The target is a DUF2922 domain-containing protein from Liquorilactobacillus, possibly just one domain of it. The site spans a helix, neighbouring strands and loops, and the binder is a nanobody. Plausible as they may be, all structures and binding effects described here are computed predictions, not measurements.

Target sequence: MKQLDLVFAGQTGQIKHHLRLNYINNSLDKETVLKAMQDITELGIFIDKKGEKLYDRPLSAQYVDKQETPIITA

Starting nanobody: QVQLQESGGGSVQAGGSLTLSCAASGYISDTYIAGWFRQAPGKENEGVAAIFSYDDTTTYADSVKGRFTISRDNAKDTVYLRMNSLKPEDTAIYYCASQEIVLENLRTYTYWGQGTQVTVSS

Predicted complex (target, then binder):
């Protein structure tokens, strides 16, 4: 399963926040991804307890392949 | 063109309840961010509550946490803000906003409602 992990700084810059999207096109270029991240920061609707924006500044973006290895099963 | 239809505003006494609705028409993606901002007279616009349709992650302004609940109806592309224990300081124009994310090309589209007045009398 391919996931796009968008990483943002919160408003004070000390906490990183992830926005993850599954079933994503795995050939998006940097300009496309950055534009989407900038649009999310411009809306600014997600606010933490202190009134800071969660998604204030783009930091990084990466594709993530996830594979689950069970430790406990029913 | 997506349009957001807001409803549910009005006047109530302190301690009362209202539920705001924000119904979207014309989304082409089932992935969106949605929620409310509010603006009281003489104050800056502030975020109130938001939900991400992908995983139902929610956030709340500290001033409304425990009193307001955001939820959505996936089948109707509608987001609700249930406001309980209303206080005079909750008086504001509430604006629904959403940001649709099209996963195939990661295009984003931002939409705003027209605003609805909420007035809480002491």
């Amino acid at each position: 399963m391919k996931q796009l992990d968008l990483v943002f700084a919160g408003q004070t810059g000390q906490i990183k926040h992830h926005l993850r999207l599954n079933y994503i096109n795995n050939s998006l270029d940097k300009e496309t991804v950055l534009k989407a991240m900038q649009d999310i920061t411009e809306l600014g609707i997600f606010i933490d307890k202190k009134g800071e924006k969660l998604y204030d500044r783009p930091l990084s973006a990466q594709y993530v392949d996830k594979q689950e290895t069970p430790i406990i099963t029913a | 063109q997506v349009q957001l239809q807001e409803s549910g505003g009005g006047s109530v006494q302190a301690g009362g309840s209202l539920t705001l609705s924000c119904a979207a028409s014309g989304y082409i993606s089932d992935t969106y961010i949605a929620g409310w901002f509010r603006q009281a007279p003489g104050k800056e616009n502030e975020g109130v509550a938001a939900i991400f349709s992908y995983d139902d992650t929610t956030t709340y302004a500290d001033s409304v946490k425990g009193r307001f609940t955001i939820s959505r109806d996936n089948a109707k592309d509608t987001v609700y803000l249930r406001m309980n224990s209303l206080k005079p300081e909750d008086t504001a124009i509430y604006y629904c906003a959403s940001q649709e994310i099209v996963l195939e090309n990661l295009r984003t589209y931002t939409y705003w409602g027209q605003g609805t007045q909420v007035t809480v009398s002491s």

Residues are numbered sequentially along each chain, not by an antibody scheme. Each round makes an edit to the incumbent, the best design so far, and is judged against it.

What happens when I101Q puts an amide in CDR3? The edit is predicted to weaken binding sharply. The binder's Ile101 only grazes the target's Leu21 and Ile40, yet with glutamine no reliable pose emerges. A polar group may be poorly tolerated beside these hydrophobic residues.

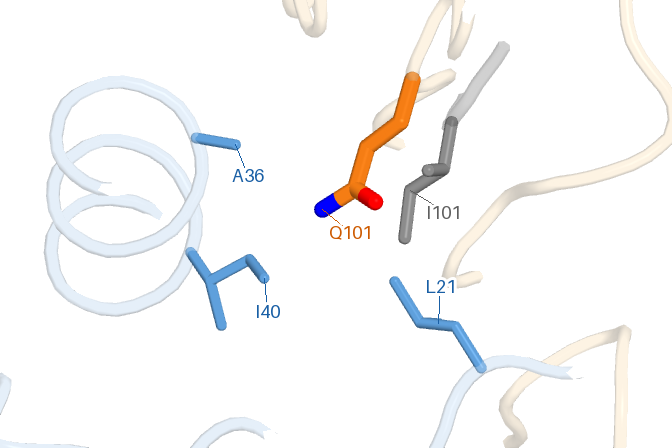
I101Q near the target's Leu21, Ala36 and Ile40, with the old side chain gray, the new one orange and target residues blue. Each close-up shows one of several predicted models, with close polar atoms joined by dashes; the description keeps to bonds found in a majority of the models.

How does L106V, also in CDR3, fare? It is predicted to weaken binding. The binder's Leu106 nestles among the target's Leu4, Leu28, Val33 and Ala36, while the valine variant cannot be placed with confidence. Valine is also hydrophobic but is probably too short to span this cluster.

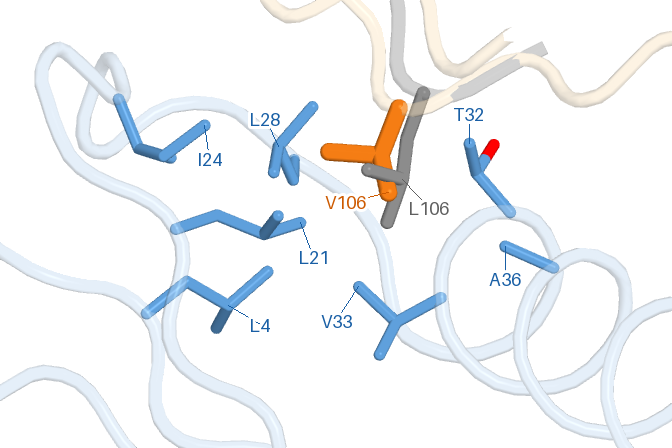
L106V with target residues including Leu4, Leu28, Val33 and Ala36.

What does G35R do in CDR1? Binding is predicted to weaken greatly. The binder's Gly35 lies just within reach of the target's Ile45. Arginine leaves the pose uncertain, plausibly because it forces bulk and charge into a tight, nonpolar space.

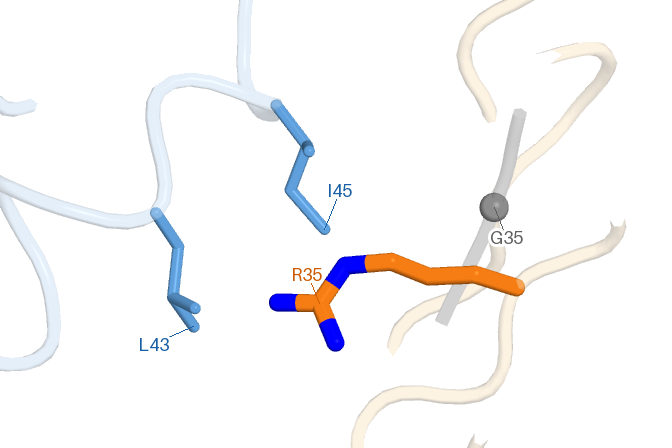
G35R beside the target's Leu43 and Ile45.

And A50I in CDR2? This edit is predicted to weaken binding severely. The binder's Ala50 already rests against the target's Ile45 and Phe46, and isoleucine yields no dependable pose. The larger, branched side chain likely crowds that loop.

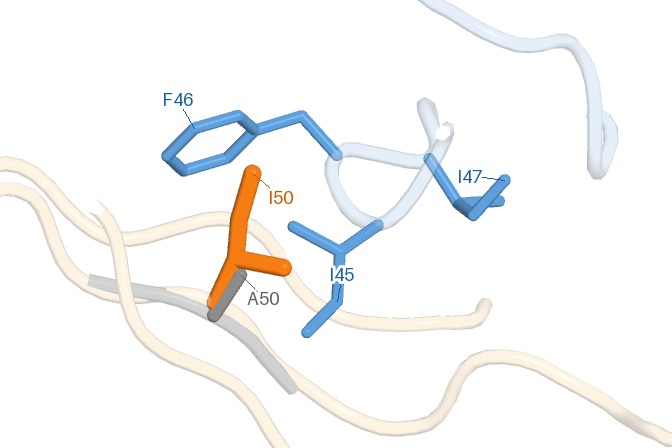
A50I, laid onto the earlier design's pose, with the target's Ile45, Phe46 and Ile47.

What comes of T108I in CDR3? It is predicted to strengthen binding, and this design becomes the incumbent. The binder's Thr108 lies against Ala36 and Asp39 of the target helix and hydrogen-bonds to Asp39. Isoleucine gives up the bond but keeps the packing, suggesting that nonpolar coverage is worth more here. Elsewhere, the binder's Trp112 gains contact with the target's Leu43, while its Ile33 and Gln99 lose contact with the target's Ile40.

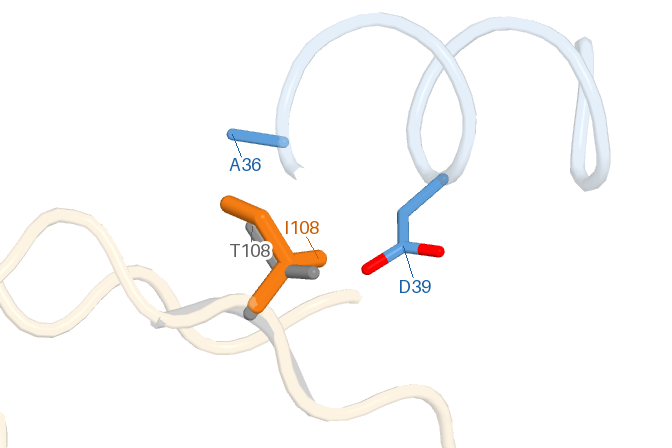
T108I against the target's Ala36 and Asp39.

How does the aromatic swap L103Y in CDR3 turn out? Binding is predicted to weaken. The binder's Leu103 touches both Leu21 and Ile24 of the target, whereas tyrosine retains only Ile24. A flat, rigid ring seems to fit between them less well.

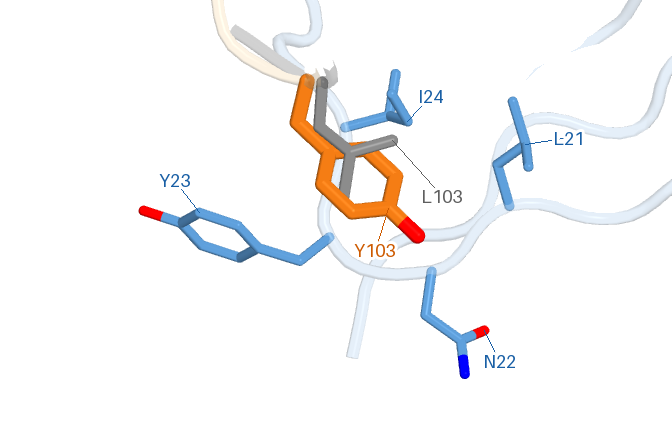
L103Y near the target's Leu21, Asn22, Tyr23 and Ile24.

What about the aromatic swap I33F in CDR1? The edit is predicted to strengthen binding and joins T108I in the incumbent. The binder's Ile33 packs against the target's Phe46, and phenylalanine extends this to Leu19 and Ile40. The ring bridges hydrophobic residues from loop, strand and helix, which may contribute to the gain.

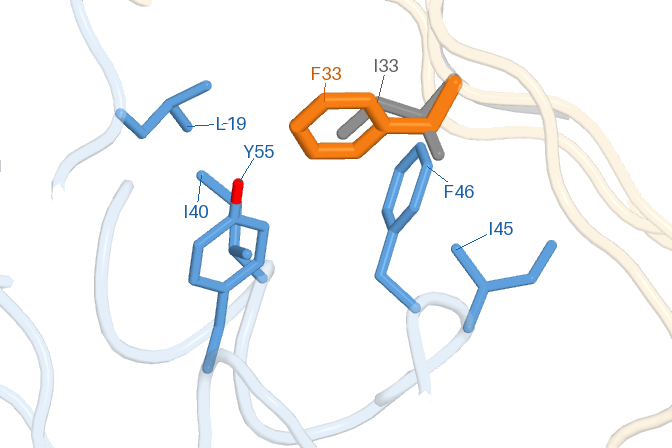
I33F among target residues including Leu19, Ile40 and Phe46.

What is the effect of E104A in CDR3? It is predicted to leave binding essentially unchanged, so the incumbent stays. The binder's Glu104 hydrogen-bonds to the target's Asn25 through its backbone, while alanine merely brushes the target's Asn25 and Leu28. Neither that bond nor the acidic side chain appears to matter much.

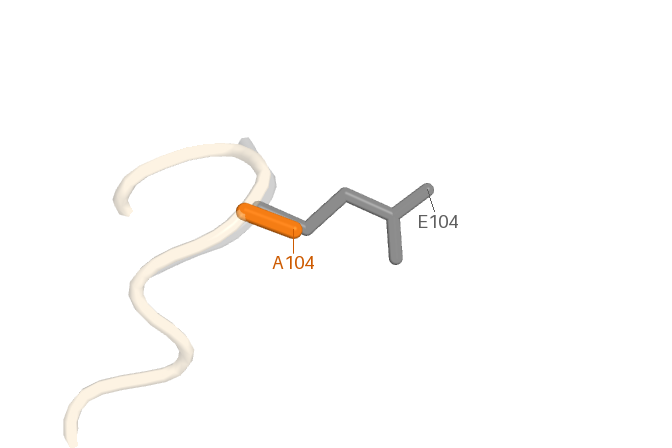
E104A, with no target residue close enough to be drawn.

What happens with a negative charge in CDR3, through I101D? Binding is predicted to weaken drastically. The binder's Ile101 now only skims the target's Leu21, and aspartate gives no trustworthy pose. As with glutamine, polarity may be the trouble, although so light a contact does not explain so large an effect.

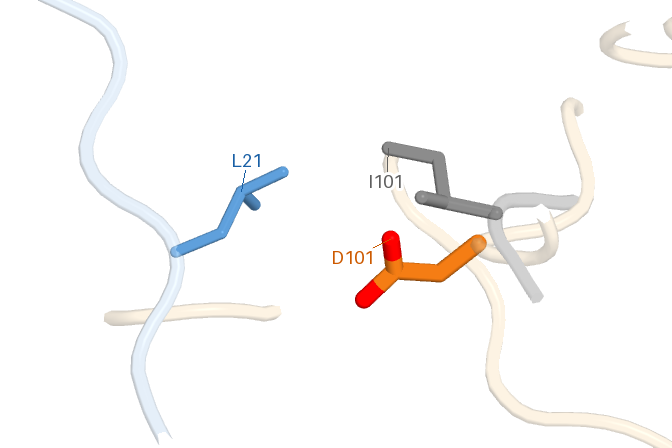
I101D, laid onto the earlier design's pose, beside the target's Leu21.

How does T59V, which replaces a CDR2 hydroxyl with a methyl, compare? It is predicted to weaken binding substantially. The binder's Thr59 packs against the target's Phe46 and Ile47 and hydrogen-bonds to the Ile47 backbone. Valine keeps only the Phe46 contact. Since the two side chains are nearly the same shape, the hydroxyl is probably what holds this loop.

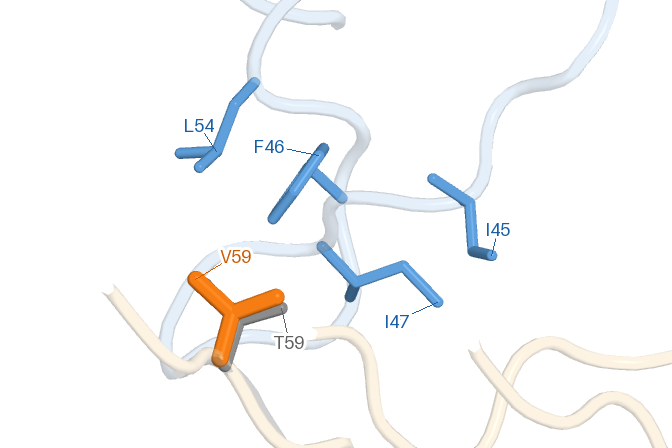
T59V with the target's Ile45, Phe46, Ile47 and Leu54.

Where does Q99L in CDR3 lead? The edit is predicted to weaken binding greatly. The binder's Gln99 hydrogen-bonds to the backbone of the target's Asp39 and leans on its Leu43. Leucine offers no side-chain hydrogen bond and has no convincing pose, so hydrophobic bulk apparently cannot replace the amide.

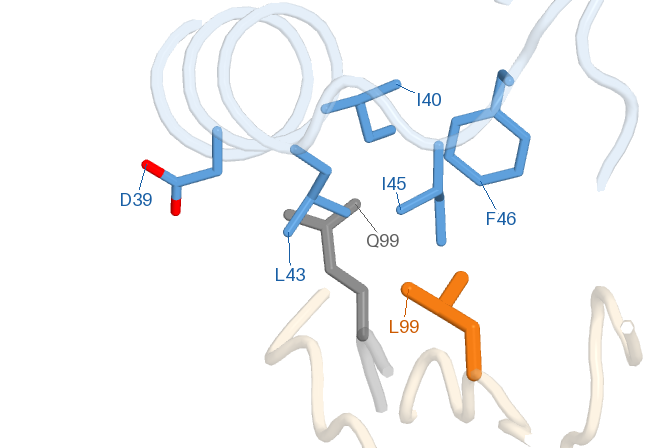
Q99L near target residues including Asp39, Ile40 and Leu43.

What does I108Q do in CDR3? Binding is predicted to weaken sharply. The binder's Ile108 covers the target's Ala36 and Asp39, but with glutamine the complex is not confidently placed. Although an amide could in principle bond to Asp39, a long polar side chain seems a poor match for this helix face.

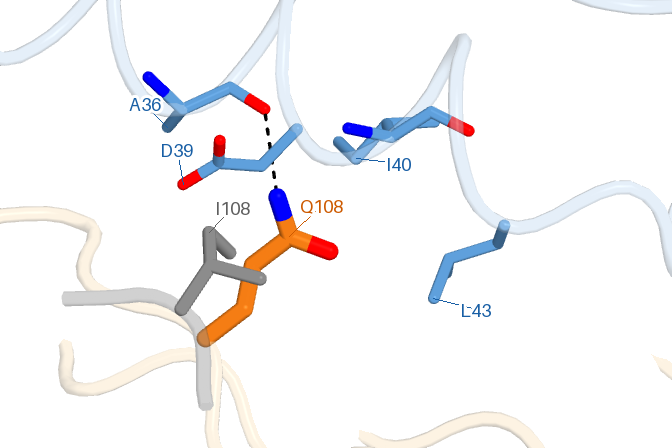
I108Q facing the target's Ala36, Asp39, Ile40 and Leu43.

And a positive charge at the same position, with I108R? This is predicted to weaken binding severely. Arginine might pair with the target's Asp39, yet the packing of the binder's Ile108 on Ala36 and Asp39 gives way to an uncertain pose. The variants tried suggest that this position prefers a compact, branched side chain, with isoleucine ahead of threonine.

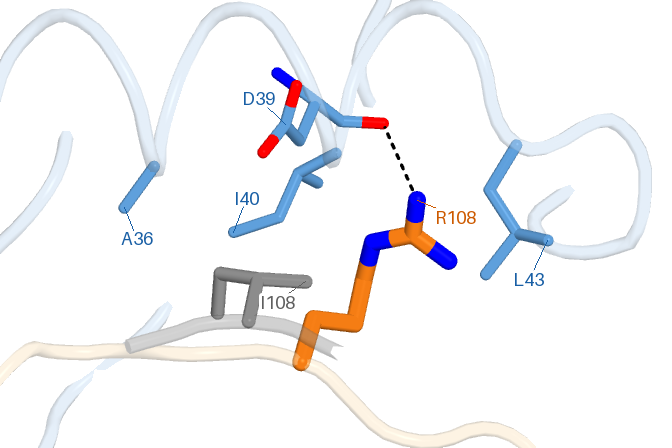
I108R facing the target's Ala36, Asp39, Ile40 and Leu43.

What follows from F33V in CDR1? Predicted binding stays about level, and the incumbent keeps phenylalanine. Valine loses the target's Leu19 and Ile40, retains Phe46 and picks up Ile45. The binder's Ala50 and Thr59 slip off the target's Phe46, while its Tyr54 trades packing on the target's Asn22 for packing on Leu21 and a bond to the Asn22 backbone. These shifts may offset one another, and size alone cannot explain the results at position 33.

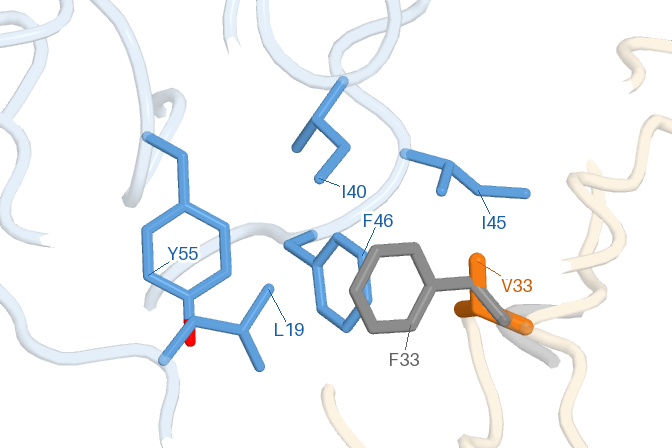
F33V among the target's Leu19, Ile40, Ile45 and Phe46.

How does Y54Q in CDR2 fare? It is predicted to strengthen binding greatly and is carried into the incumbent. The binder's Tyr54 touches and hydrogen-bonds to the target's Asn22. Glutamine bonds to the backbone of both Arg20 and Asn22 and packs against Leu21 and Asn22. Its flexible amide, able to donate and accept hydrogen bonds, likely suits the exposed edge of this strand. The binder's Phe52 and Ile101 also settle against the target's Leu21.

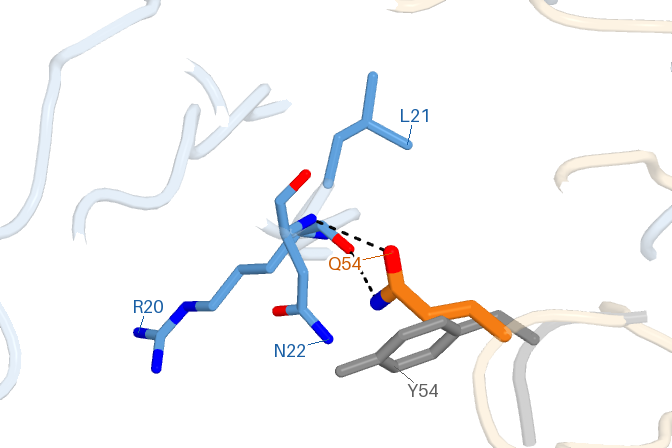
Y54Q along the target's Arg20, Leu21 and Asn22.

What does a small side chain in CDR1, from G35S, bring? Binding is predicted to weaken considerably. Serine presses on the target's Ile45, which glycine hardly reaches, and the binder's Thr59 gains a bond to the Ile45 backbone. However, the binder's Phe33, Phe37 and Phe52 lose the target's Ile40, Leu43 and Phe46, respectively. Together with the arginine result, this suggests that even modest bulk here disturbs the surrounding fit.

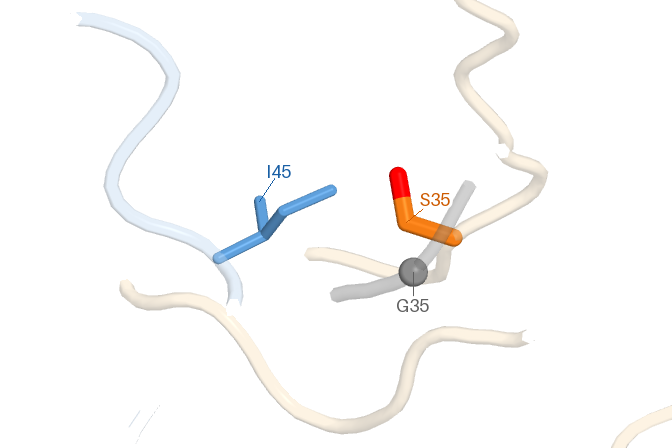
G35S beside the target's Ile45.

What is the result of Q99D in CDR3? The edit is predicted to weaken binding sharply. The binder's Gln99 bonds to the backbone of the target's Asp39 and touches its Leu43, whereas aspartate produces no credible pose. Like leucine, a charged aspartate cannot donate a side-chain hydrogen bond, and it may also be repelled by Asp39.

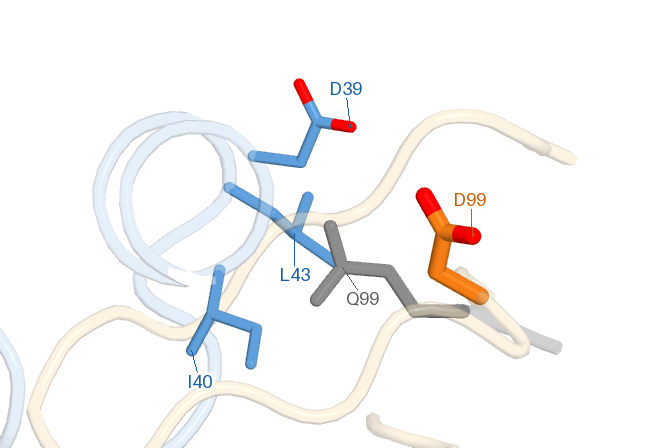
Q99D, laid onto the earlier design's pose, with the target's Asp39, Ile40 and Leu43.

Which design comes out best? It is I33F+Y54Q+T108I, which has a confidently modelled interface and is predicted to bind far more strongly than the starting nanobody.

Final nanobody: QVQLQESGGGSVQAGGSLTLSCAASGYISDTYFAGWFRQAPGKENEGVAAIFSQDDTTTYADSVKGRFTISRDNAKDTVYLRMNSLKPEDTAIYYCASQEIVLENLRIYTYWGQGTQVTVSS

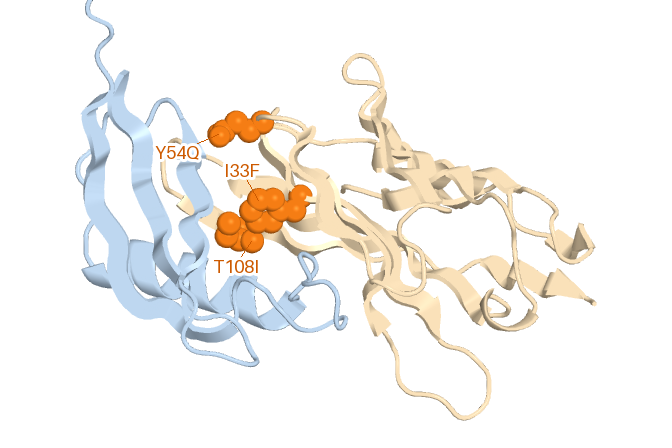
The whole final complex, with the target pale blue, the binder pale orange and the side chains that differ from the start as orange spheres.

What does this target want from a binder? The predictions favor close hydrophobic packing secured by hydrogen bonds to the target's backbone. In the binder, that means leucine at 103 and 106 for the clusters around the target's Leu21 and Leu28, isoleucine at 101 beside Leu21, and isoleucine at 108 on the helix. Binder position 33 accepts phenylalanine or valine, while 104 tolerates alanine. The binder's Phe37, Phe52 and Trp112 add packing, though they are untested.

For polar anchors, the predictions favor the binder's Gln54 at the target's Arg20 and Asn22, its Thr59 at Ile47 and its Gln99 at Asp39. They argue against removing those hydrogen-bonding groups, enlarging the binder's Gly35 or Ala50, shortening its Leu106, or placing tyrosine at 103, polar groups at 101, or long polar or charged side chains at 108.